Scientist: The target is the protein component of ribonuclease P from Flavobacteriales: MQNFKYPKEEKLKKTNEIALLFEKGKWRTCENLRIILLKDKPSLPIESSKFGVSVSKRYFKKAVHRNRVKRLLRECYRLHKDLYKESFGEKTLAMLFWVSPEMPQKFQDVEVQFIRLCQSQKK

The starting design is a 69-residue minibinder: SAEYERRRAEILDNAALVVDAVKHGEFEFPSNPGDRPSDDEVAALLANVPRVFGQKLIDLAEEFAARNQ

The predicted pose of the binder on its target:
């Protein structure tokens, strides 16, 4: 079985890393997904890969709904980490957003978009 | 132009996403309060938003000015 984990050391949580990501990262959009991502480079080295998720109150007023969507986003990362690394690189800072008021009905509704987001970057 | 207005709106939407992420603890925090960012650290993150996204709006305007030459 492939590595399907999302351990603590891969979680984006340090304020200096978040600040760097938001200042220097590049935005991409695919359907209802938007990602800001910063790749490792000699002028701006990244020590280890970090991934975070976010869902704005503008889309879902109740925290239980936002947390449900965030869990689906994390599941996409866990299950498709090899594709993610192949598409974006081995050392990145990133935050993935769901940018729609539409609640996904099932995991596959999000998963398809995540795979498309990743595949669009390989070109 | 429609392209200019669409890209400007996207920059503003991205700024709003960042503000919400920072304000509402969308980070992966431990449950211990000492491991969360301080109010001062959150304020510092938020204070950078106008500078960072303001520069992106300026860069967009300059890009479109260059296209009209």
């Amino acid at each position: 079985m492939q590595n399907f984990k999302y351990p603590k050391e891969e979680k984006l949580k340090k304020t200096n890393e978040i600040a760097l990501l938001f200042e220097k990262g590049k935005w991409r959009t695919c359907e209802n997904l938007r990602i800001i991502l910063l790749k490792d480079k000699p002028s701006l080295p990244i020590e280890s890969s970090k991934f975070g998720v976010s869902v704005s109150k503008r889309y879902f007023k109740k925290a239980v709904h936002r947390n449900r969507v965030k869990r689906l986003l994390r599941e996409c990362y866990r299950l498709h980490k090899d594709l993610y690394k192949e598409s974006f690189g081995e050392k990145t800072l990133a935050m993935l957003f769901w940018v729609s008021p539409e609640m996904p009905q099932k995991f596959q509704d999000v998963e398809v978009q995540f795979i498309r987001l990743c595949q669009s970057q390989k070109k | 132009s429609a392209e200019y207005e669409r890209r400007r709106a996207e920059i503003l939407d991205n700024a709003a996403l960042v503000v919400d992420a920072v304000k509402h603890g969308e980070f992966e925090f431990p449950s211990n309060p000492g491991d969360r960012p301080s109010d001062d650290e959150v304020a510092a993150l938020l204070a950078n938003v106008p500078r960072v996204f303001g520069q992106k709006l300026i860069d967009l305007a300059e890009e479109f000015a260059a296209r009209n030459q």

What does the site look like?

Colleague: The binder's first helix lies against the target's aromatic Phe22, Trp27 and Phe97. A loop and short strand bring binder Glu26 and Glu28 to the target's basic Lys11, Lys70 and Arg74, and the second helix rests on target Thr15, Ala19 and Glu23. All structures and outcomes here are computed predictions, untested by experiment.

Scientist: Does the mutant with Pro30 to Val, Pro37 to Leu and Val52 to Ala weaken or strengthen the association?

Colleague: It is predicted to do neither. Unlike proline, Val30 has a backbone NH to donate, and this loop residue forms a backbone hydrogen bond with target Phe51 while packing against Phe51, Arg74 and Tyr77. The pose shifts, with Leu37 only grazing the target. Meanwhile, Ala52 loses target Phe22 and binder Arg51 loses its salt bridge, so gains and losses may cancel. The start remains the working design.

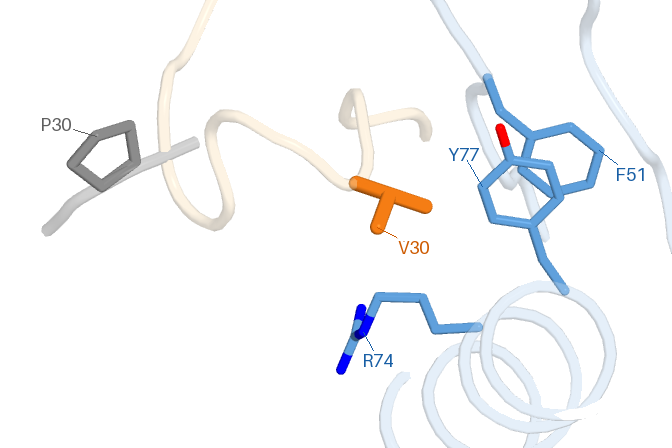
Pro30 to Val beside target Phe51, Arg74 and Tyr77, with the old side chain gray, the new one orange and target residues blue. These views use one predicted model apiece and draw its polar contacts as dashes; the description keeps to bonds found in a majority of the models.

Scientist: Is binding lost with Ala16 to Leu, Glu26 to Asp and Leu45 to Ile?

Colleague: No, predicted binding is preserved, though nothing is carried forward. Leu16 makes fuller contact with target Arg58, Asp26 moves its salt bridge from target Lys70 to Arg66, and Ile45 keeps leucine's partners. This basic patch seems to accommodate either acid.

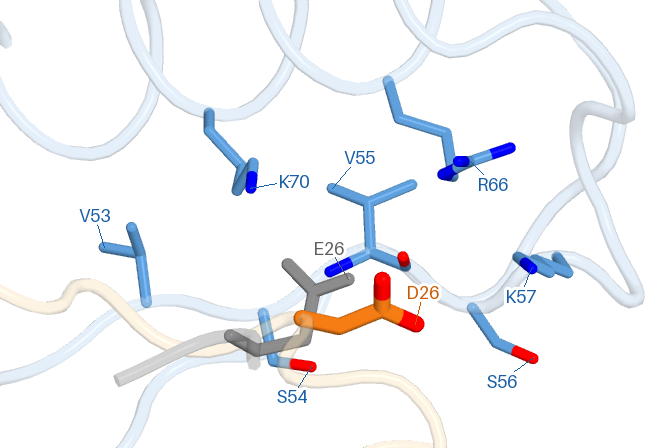
Glu26 to Asp near target Ser54, Arg66 and Lys70.

Scientist: Would Ala21 to Ile, His24 to Asn and Val52 to Thr mature affinity?

Colleague: No, they erode predicted affinity. In the first helix, Ile21 settles against target Ser54 and Phe97, and Asn24 stays on target Lys57. However, Thr52 loses target Phe22, binder Leu17 loses target Val99, and binder Asp20 stops packing against target Ser56. The helix may sit less well, but no single replacement can be blamed.

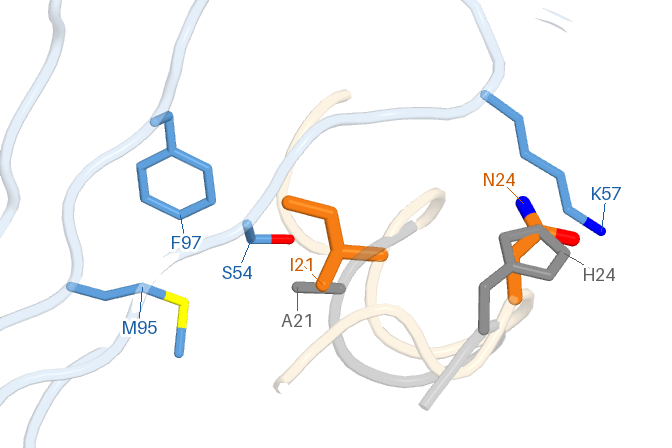
Ala21 to Ile and His24 to Asn, with target Ser54, Lys57, Met95 and Phe97.

Scientist: Arg51 to Pro: good or bad for binding?

Colleague: Bad; modelled binding drops. The salt bridge to target Glu23 disappears and the pose shifts, with binder Glu28 losing its bridge to target Arg74 and meeting Lys13. Proline may also strain the second helix, so the cost need not come from charge alone.

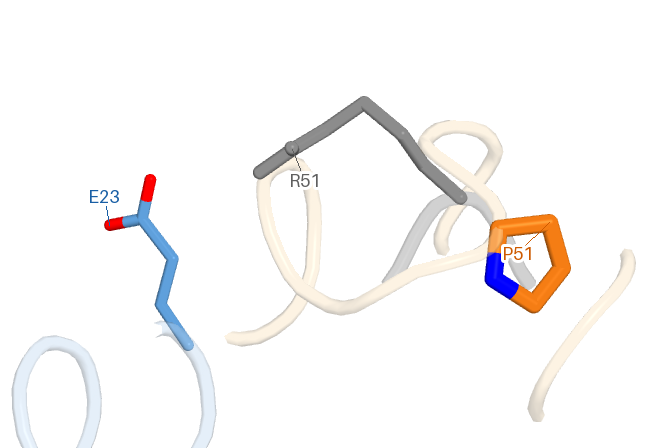
Arg51 to Pro, with target Glu23.

Scientist: Does Phe53 to Arg weaken or strengthen the association?

Colleague: It weakens the predicted association. Phe53 reaches from the second helix to target Trp27, whereas arginine finds no lasting partner, and binder Arg51 and Val52 both let go of target Glu23. An aromatic ring probably helps seat this helix.

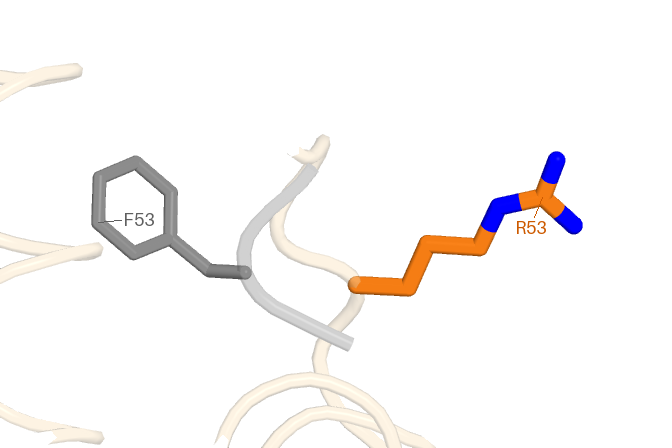
Phe53 to Arg, with no target residue near enough to draw.

Scientist: Is binding lost with Glu26 to Tyr, Phe27 to Lys and Val52 to Leu?

Colleague: No, it is expected to hold. Tyr26 gives up the bridge to target Lys70 but meets target Ile18, which position 27 leaves on becoming lysine. Binder Glu28 switches from target Arg74 to Arg66 and Lys70, and Leu52 keeps valine's contacts. Neighbours apparently cover for each other, and the working design stays as it is.

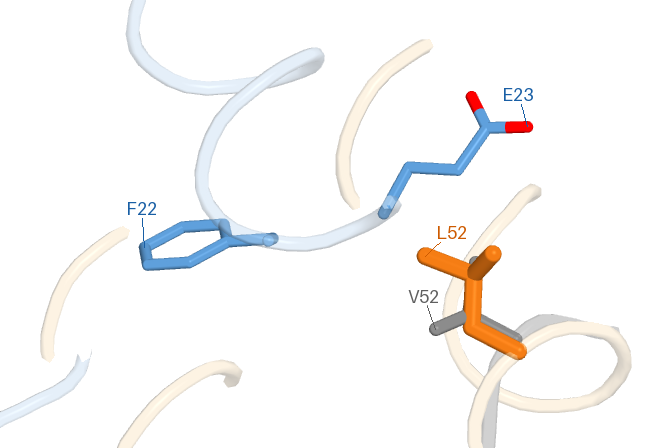
Val52 to Leu beside target Phe22 and Glu23.

Scientist: Would Asn14 to Trp, Leu45 to Trp and Val52 to Trp count as affinity maturation?

Colleague: No, predicted affinity falls sharply. Originally, Asn14 hydrogen-bonds to target Arg34, Leu45 rests on target Thr15 and Ala19, and Val52 on target Phe22 and Glu23. Three bulky rings could crowd these spots, but the mutant cannot be placed reliably, so there are no new contacts to check.

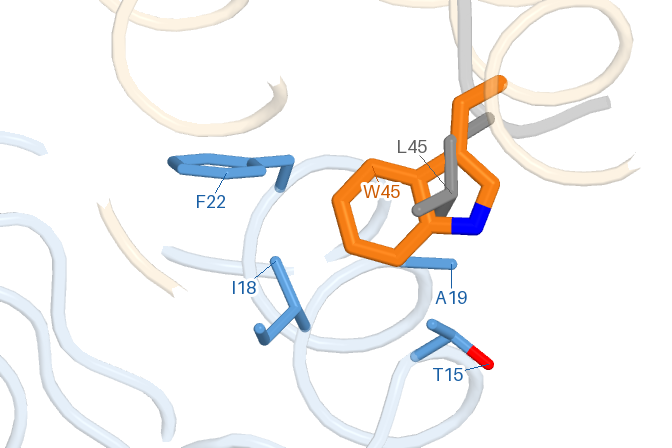
Leu45 to Trp, with target Thr15, Ile18, Ala19 and Phe22.

Scientist: Asn14 to Leu, Glu41 to Arg and Val52 to Ala: a good or bad combination?

Colleague: Bad; computed binding drops steeply, again without a trustworthy structure of the complex. Leucine cannot make asparagine's side-chain hydrogen bond, and position 41, formerly against target Thr15, brings positive charge toward a basic protein. Either could hurt, but their effects aren't separated.

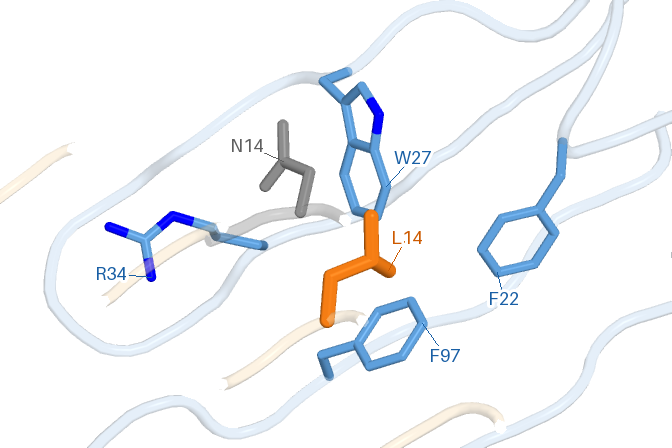
Asn14 to Leu, with target Phe22, Trp27, Arg34 and Phe97.

Scientist: Does Pro50 to Asp loosen or tighten the association?

Colleague: Neither, in the predictions. This second-helix position has no stable contact with the target before or after. Binder Glu28 picks up target Tyr6 without evident benefit, and the start is still the working design.

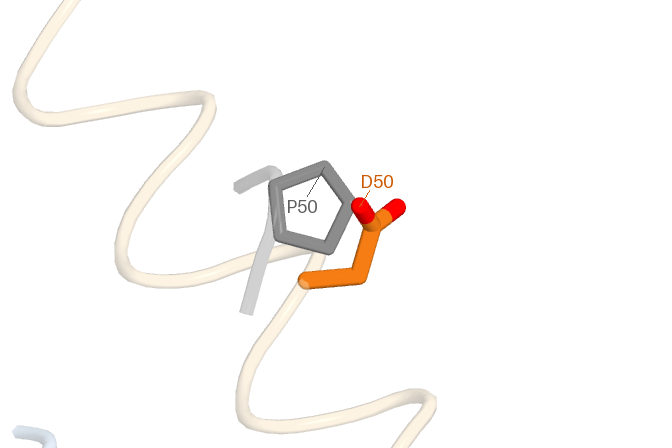
Pro50 to Asp, with no target residue close enough to show.

Scientist: Is binding lost when Pro30 to Val, Pro37 to Leu and Pro50 to Asp come together?

Colleague: No, predicted binding improves, and this becomes the working design. Where Pro30 only brushes target Lys13, Val30 again bonds to the backbone of target Phe51 and packs against Phe51, Arg74 and Tyr77. The pose shifts, and binder Glu26 gains contacts with target Ser54, Lys57 and Arg66. Leu37 skims the surface and Asp50 stays clear. Val30 is the plausible contributor, but it is never isolated, and the same two loop replacements give no gain alongside Ala52.

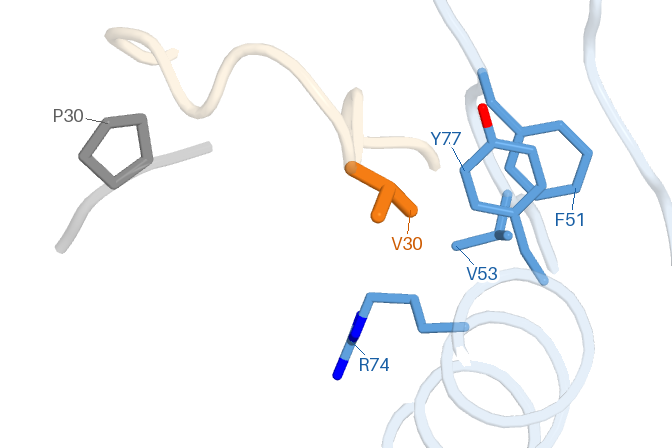
Pro30 to Val among target Phe51, Val53, Arg74 and Tyr77.

Scientist: Would Val52 to Ser mature affinity?

Colleague: No, modelled affinity stays flat, so valine remains. In the shifted pose, Val52 packs only against target Glu23, which serine does too. Binder Arg51 loses its bridge to that glutamate at no clear cost.

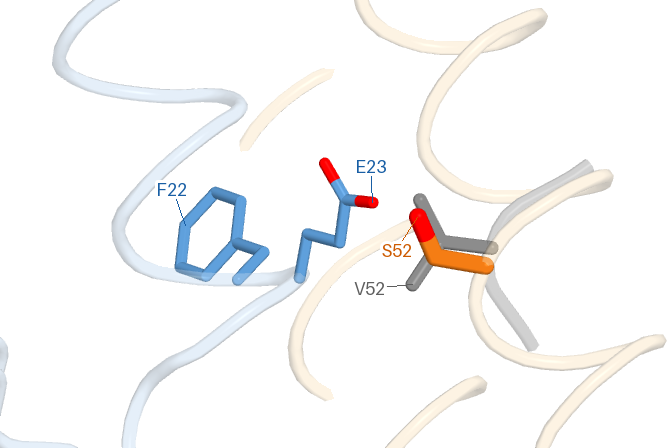
Val52 to Ser beside target Phe22 and Glu23.

Scientist: Ala15 to Tyr, Ala21 to Val and Asn32 to Asp: good or bad for binding?

Colleague: Good; predicted affinity rises, and all three enter the working design. Ala21 scarcely reaches the target, while Val21 sits against target Ser54, Ser56 and Phe97, probably filling spare room. Tyr15 makes no lasting contact, and Asp32 just approaches target Lys50, where its charge may help. The gain belongs to the set, and comes despite binder Arg51 losing its salt bridge.

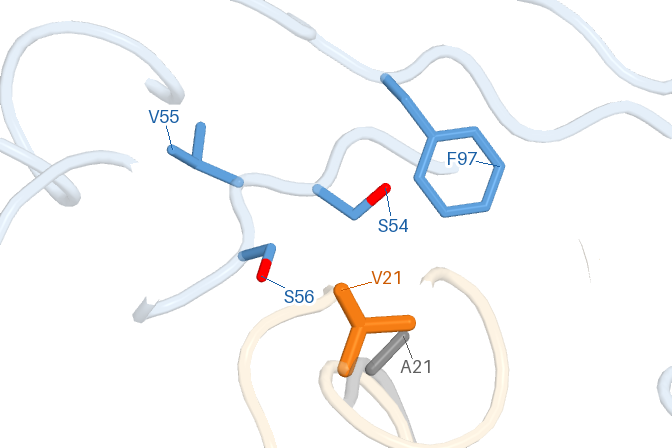
Ala21 to Val, with target Ser54, Val55, Ser56 and Phe97.

Scientist: Does the mutant with His24 to Trp, Phe27 to Met and Glu28 to Trp weaken or strengthen the association?

Colleague: It is predicted to weaken it greatly. In the working design, Glu28 pairs its backbone with target Val53 and its charge with target Arg74. Trp28 loses both, contacting target Lys13 and Lys70 instead, and binder Glu26 loses its backbone bond to target Val55. Met27 leaves target Ser54, while Trp24 stays on target Lys57. Together, the replacements seem to disrupt the pairing of binder and target strands.

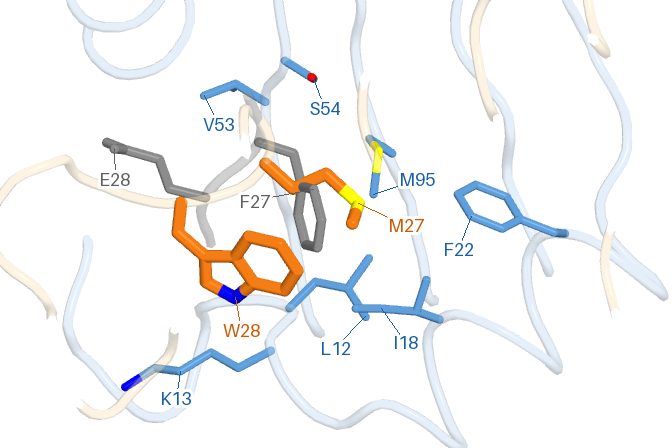
Phe27 to Met and Glu28 to Trp, near target Lys13, Ile18, Val53, Ser54 and Met95.

Scientist: Is binding lost with Val52 to Ser in the present working design?

Colleague: No, computed binding improves, and Ser52 is kept. Like valine, it lies against target Glu23, but this time binder Arg51 regains its bridge to that residue. A small polar neighbour may favor the bridge here. Since the same replacement is neutral in the earlier design, where the bridge is lost, its effect appears to depend on the surrounding sequence.

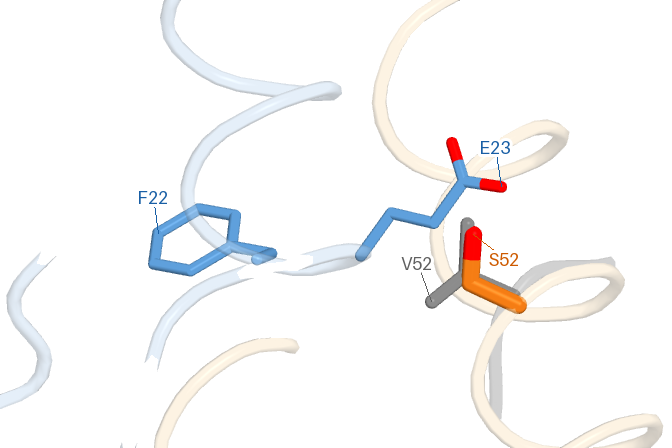
Val52 to Ser, with target Phe22 and Glu23.

Scientist: Would Val21 to Ile be an affinity-maturing replacement?

Colleague: No, expected affinity is about level, and Val21 stays. Isoleucine keeps valine's partners and adds target Met95. There seems to be room for the extra carbon, but little reward for it.

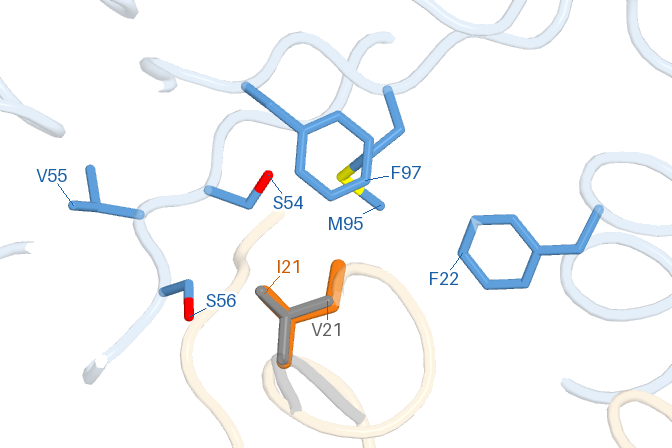
Val21 to Ile among target Ser54, Ser56, Met95 and Phe97.

Scientist: Asn14 to Trp on its own: good or bad for binding?

Colleague: Bad; predicted binding drops. The ring spreads over target Trp27, Arg34, Ile35, Ile36 and Phe97, but the hydrogen bond to Arg34 is gone. Along the same helix, binder Leu17, Val18 and Asp20 lose packing against target Arg34, Trp27 and Ser56, respectively. Other binder residues reach Trp27, yet the added contact apparently fails to repay what it displaces.

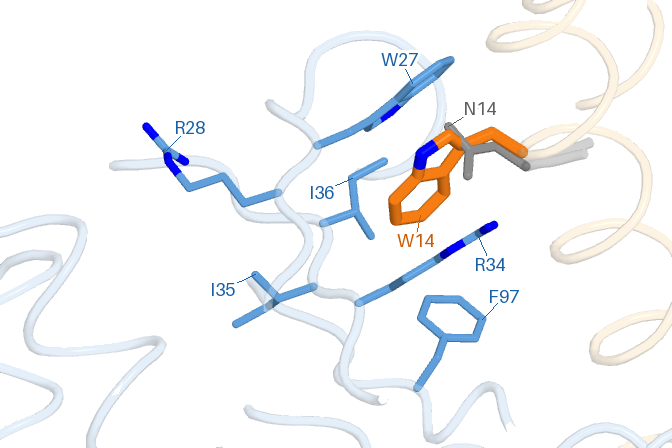
Asn14 to Trp, with target Trp27, Arg34, Ile35, Ile36 and Phe97.

Scientist: Does Leu17 to Thr weaken or strengthen the association?

Colleague: It weakens the modelled association. Leu17 extends from the first helix to target Arg34, Phe97 and Val99. The shorter threonine retains only Phe97 and adds a hydrogen bond to target Arg58, while binder Arg51 loses its bridge. The polar bond is probably a poor exchange for hydrophobic packing.

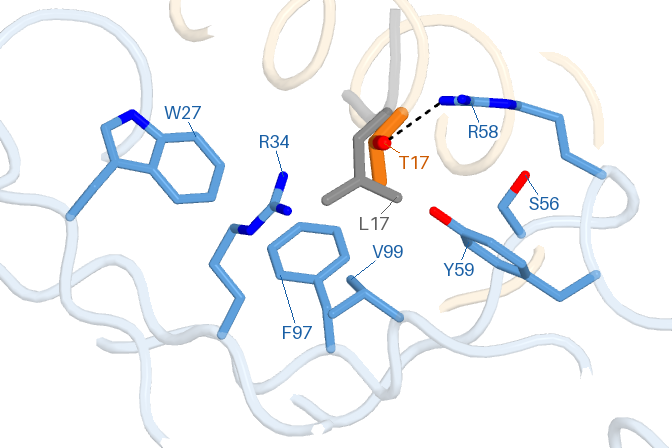
Leu17 to Thr near target Arg34, Arg58, Phe97 and Val99.

Scientist: Which design comes out best overall?

Colleague: The one carrying Ala15 to Tyr, Ala21 to Val, Pro30 to Val, Asn32 to Asp, Pro37 to Leu, Pro50 to Asp and Val52 to Ser. It is predicted to bind far better than the start, with a confidently modelled interface. Its sequence is: SAEYERRRAEILDNYALVVDVVKHGEFEFVSDPGDRLSDDEVAALLANVDRSFGQKLIDLAEEFAARNQ

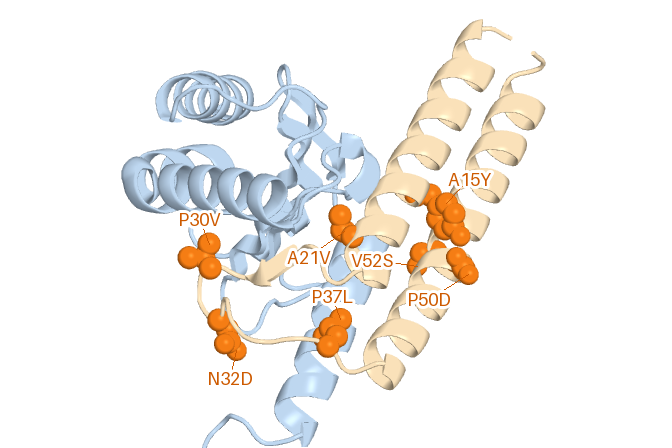
The final complex, with the target pale blue, the binder pale orange and side chains that differ from the start as orange spheres.

Scientist: So what does this target want from a binder?

Colleague: The predictions favor a first helix with medium-sized hydrophobic residues, Leu17, Val18 and valine or isoleucine at 21, over the target's Phe22, Trp27 and Phe97. Polar binder residues flank them, with Asn14 bonding to target Arg34 and Asp20 to target Ser56.

They also favor an extended segment whose backbone, at binder positions 26, 28 and 30, pairs with target Val55, Val53 and Phe51. Binder Phe27 and Phe29 cover target Ile18 and Met95, while binder Asp13, Glu26, Glu28 and Asp35 meet the target's lysines and arginines, though none of these is changed alone. On the second helix, Leu45 covers target Ile18 and Ala19, and Arg51 and a small Ser52 suit target Glu23.

The predictions argue against tryptophan at binder position 14, threonine at 17, proline at 51 and, at least in the starting design, arginine at 53. They also disfavor adding several bulky rings at once, or any combination that breaks the backbone pairing.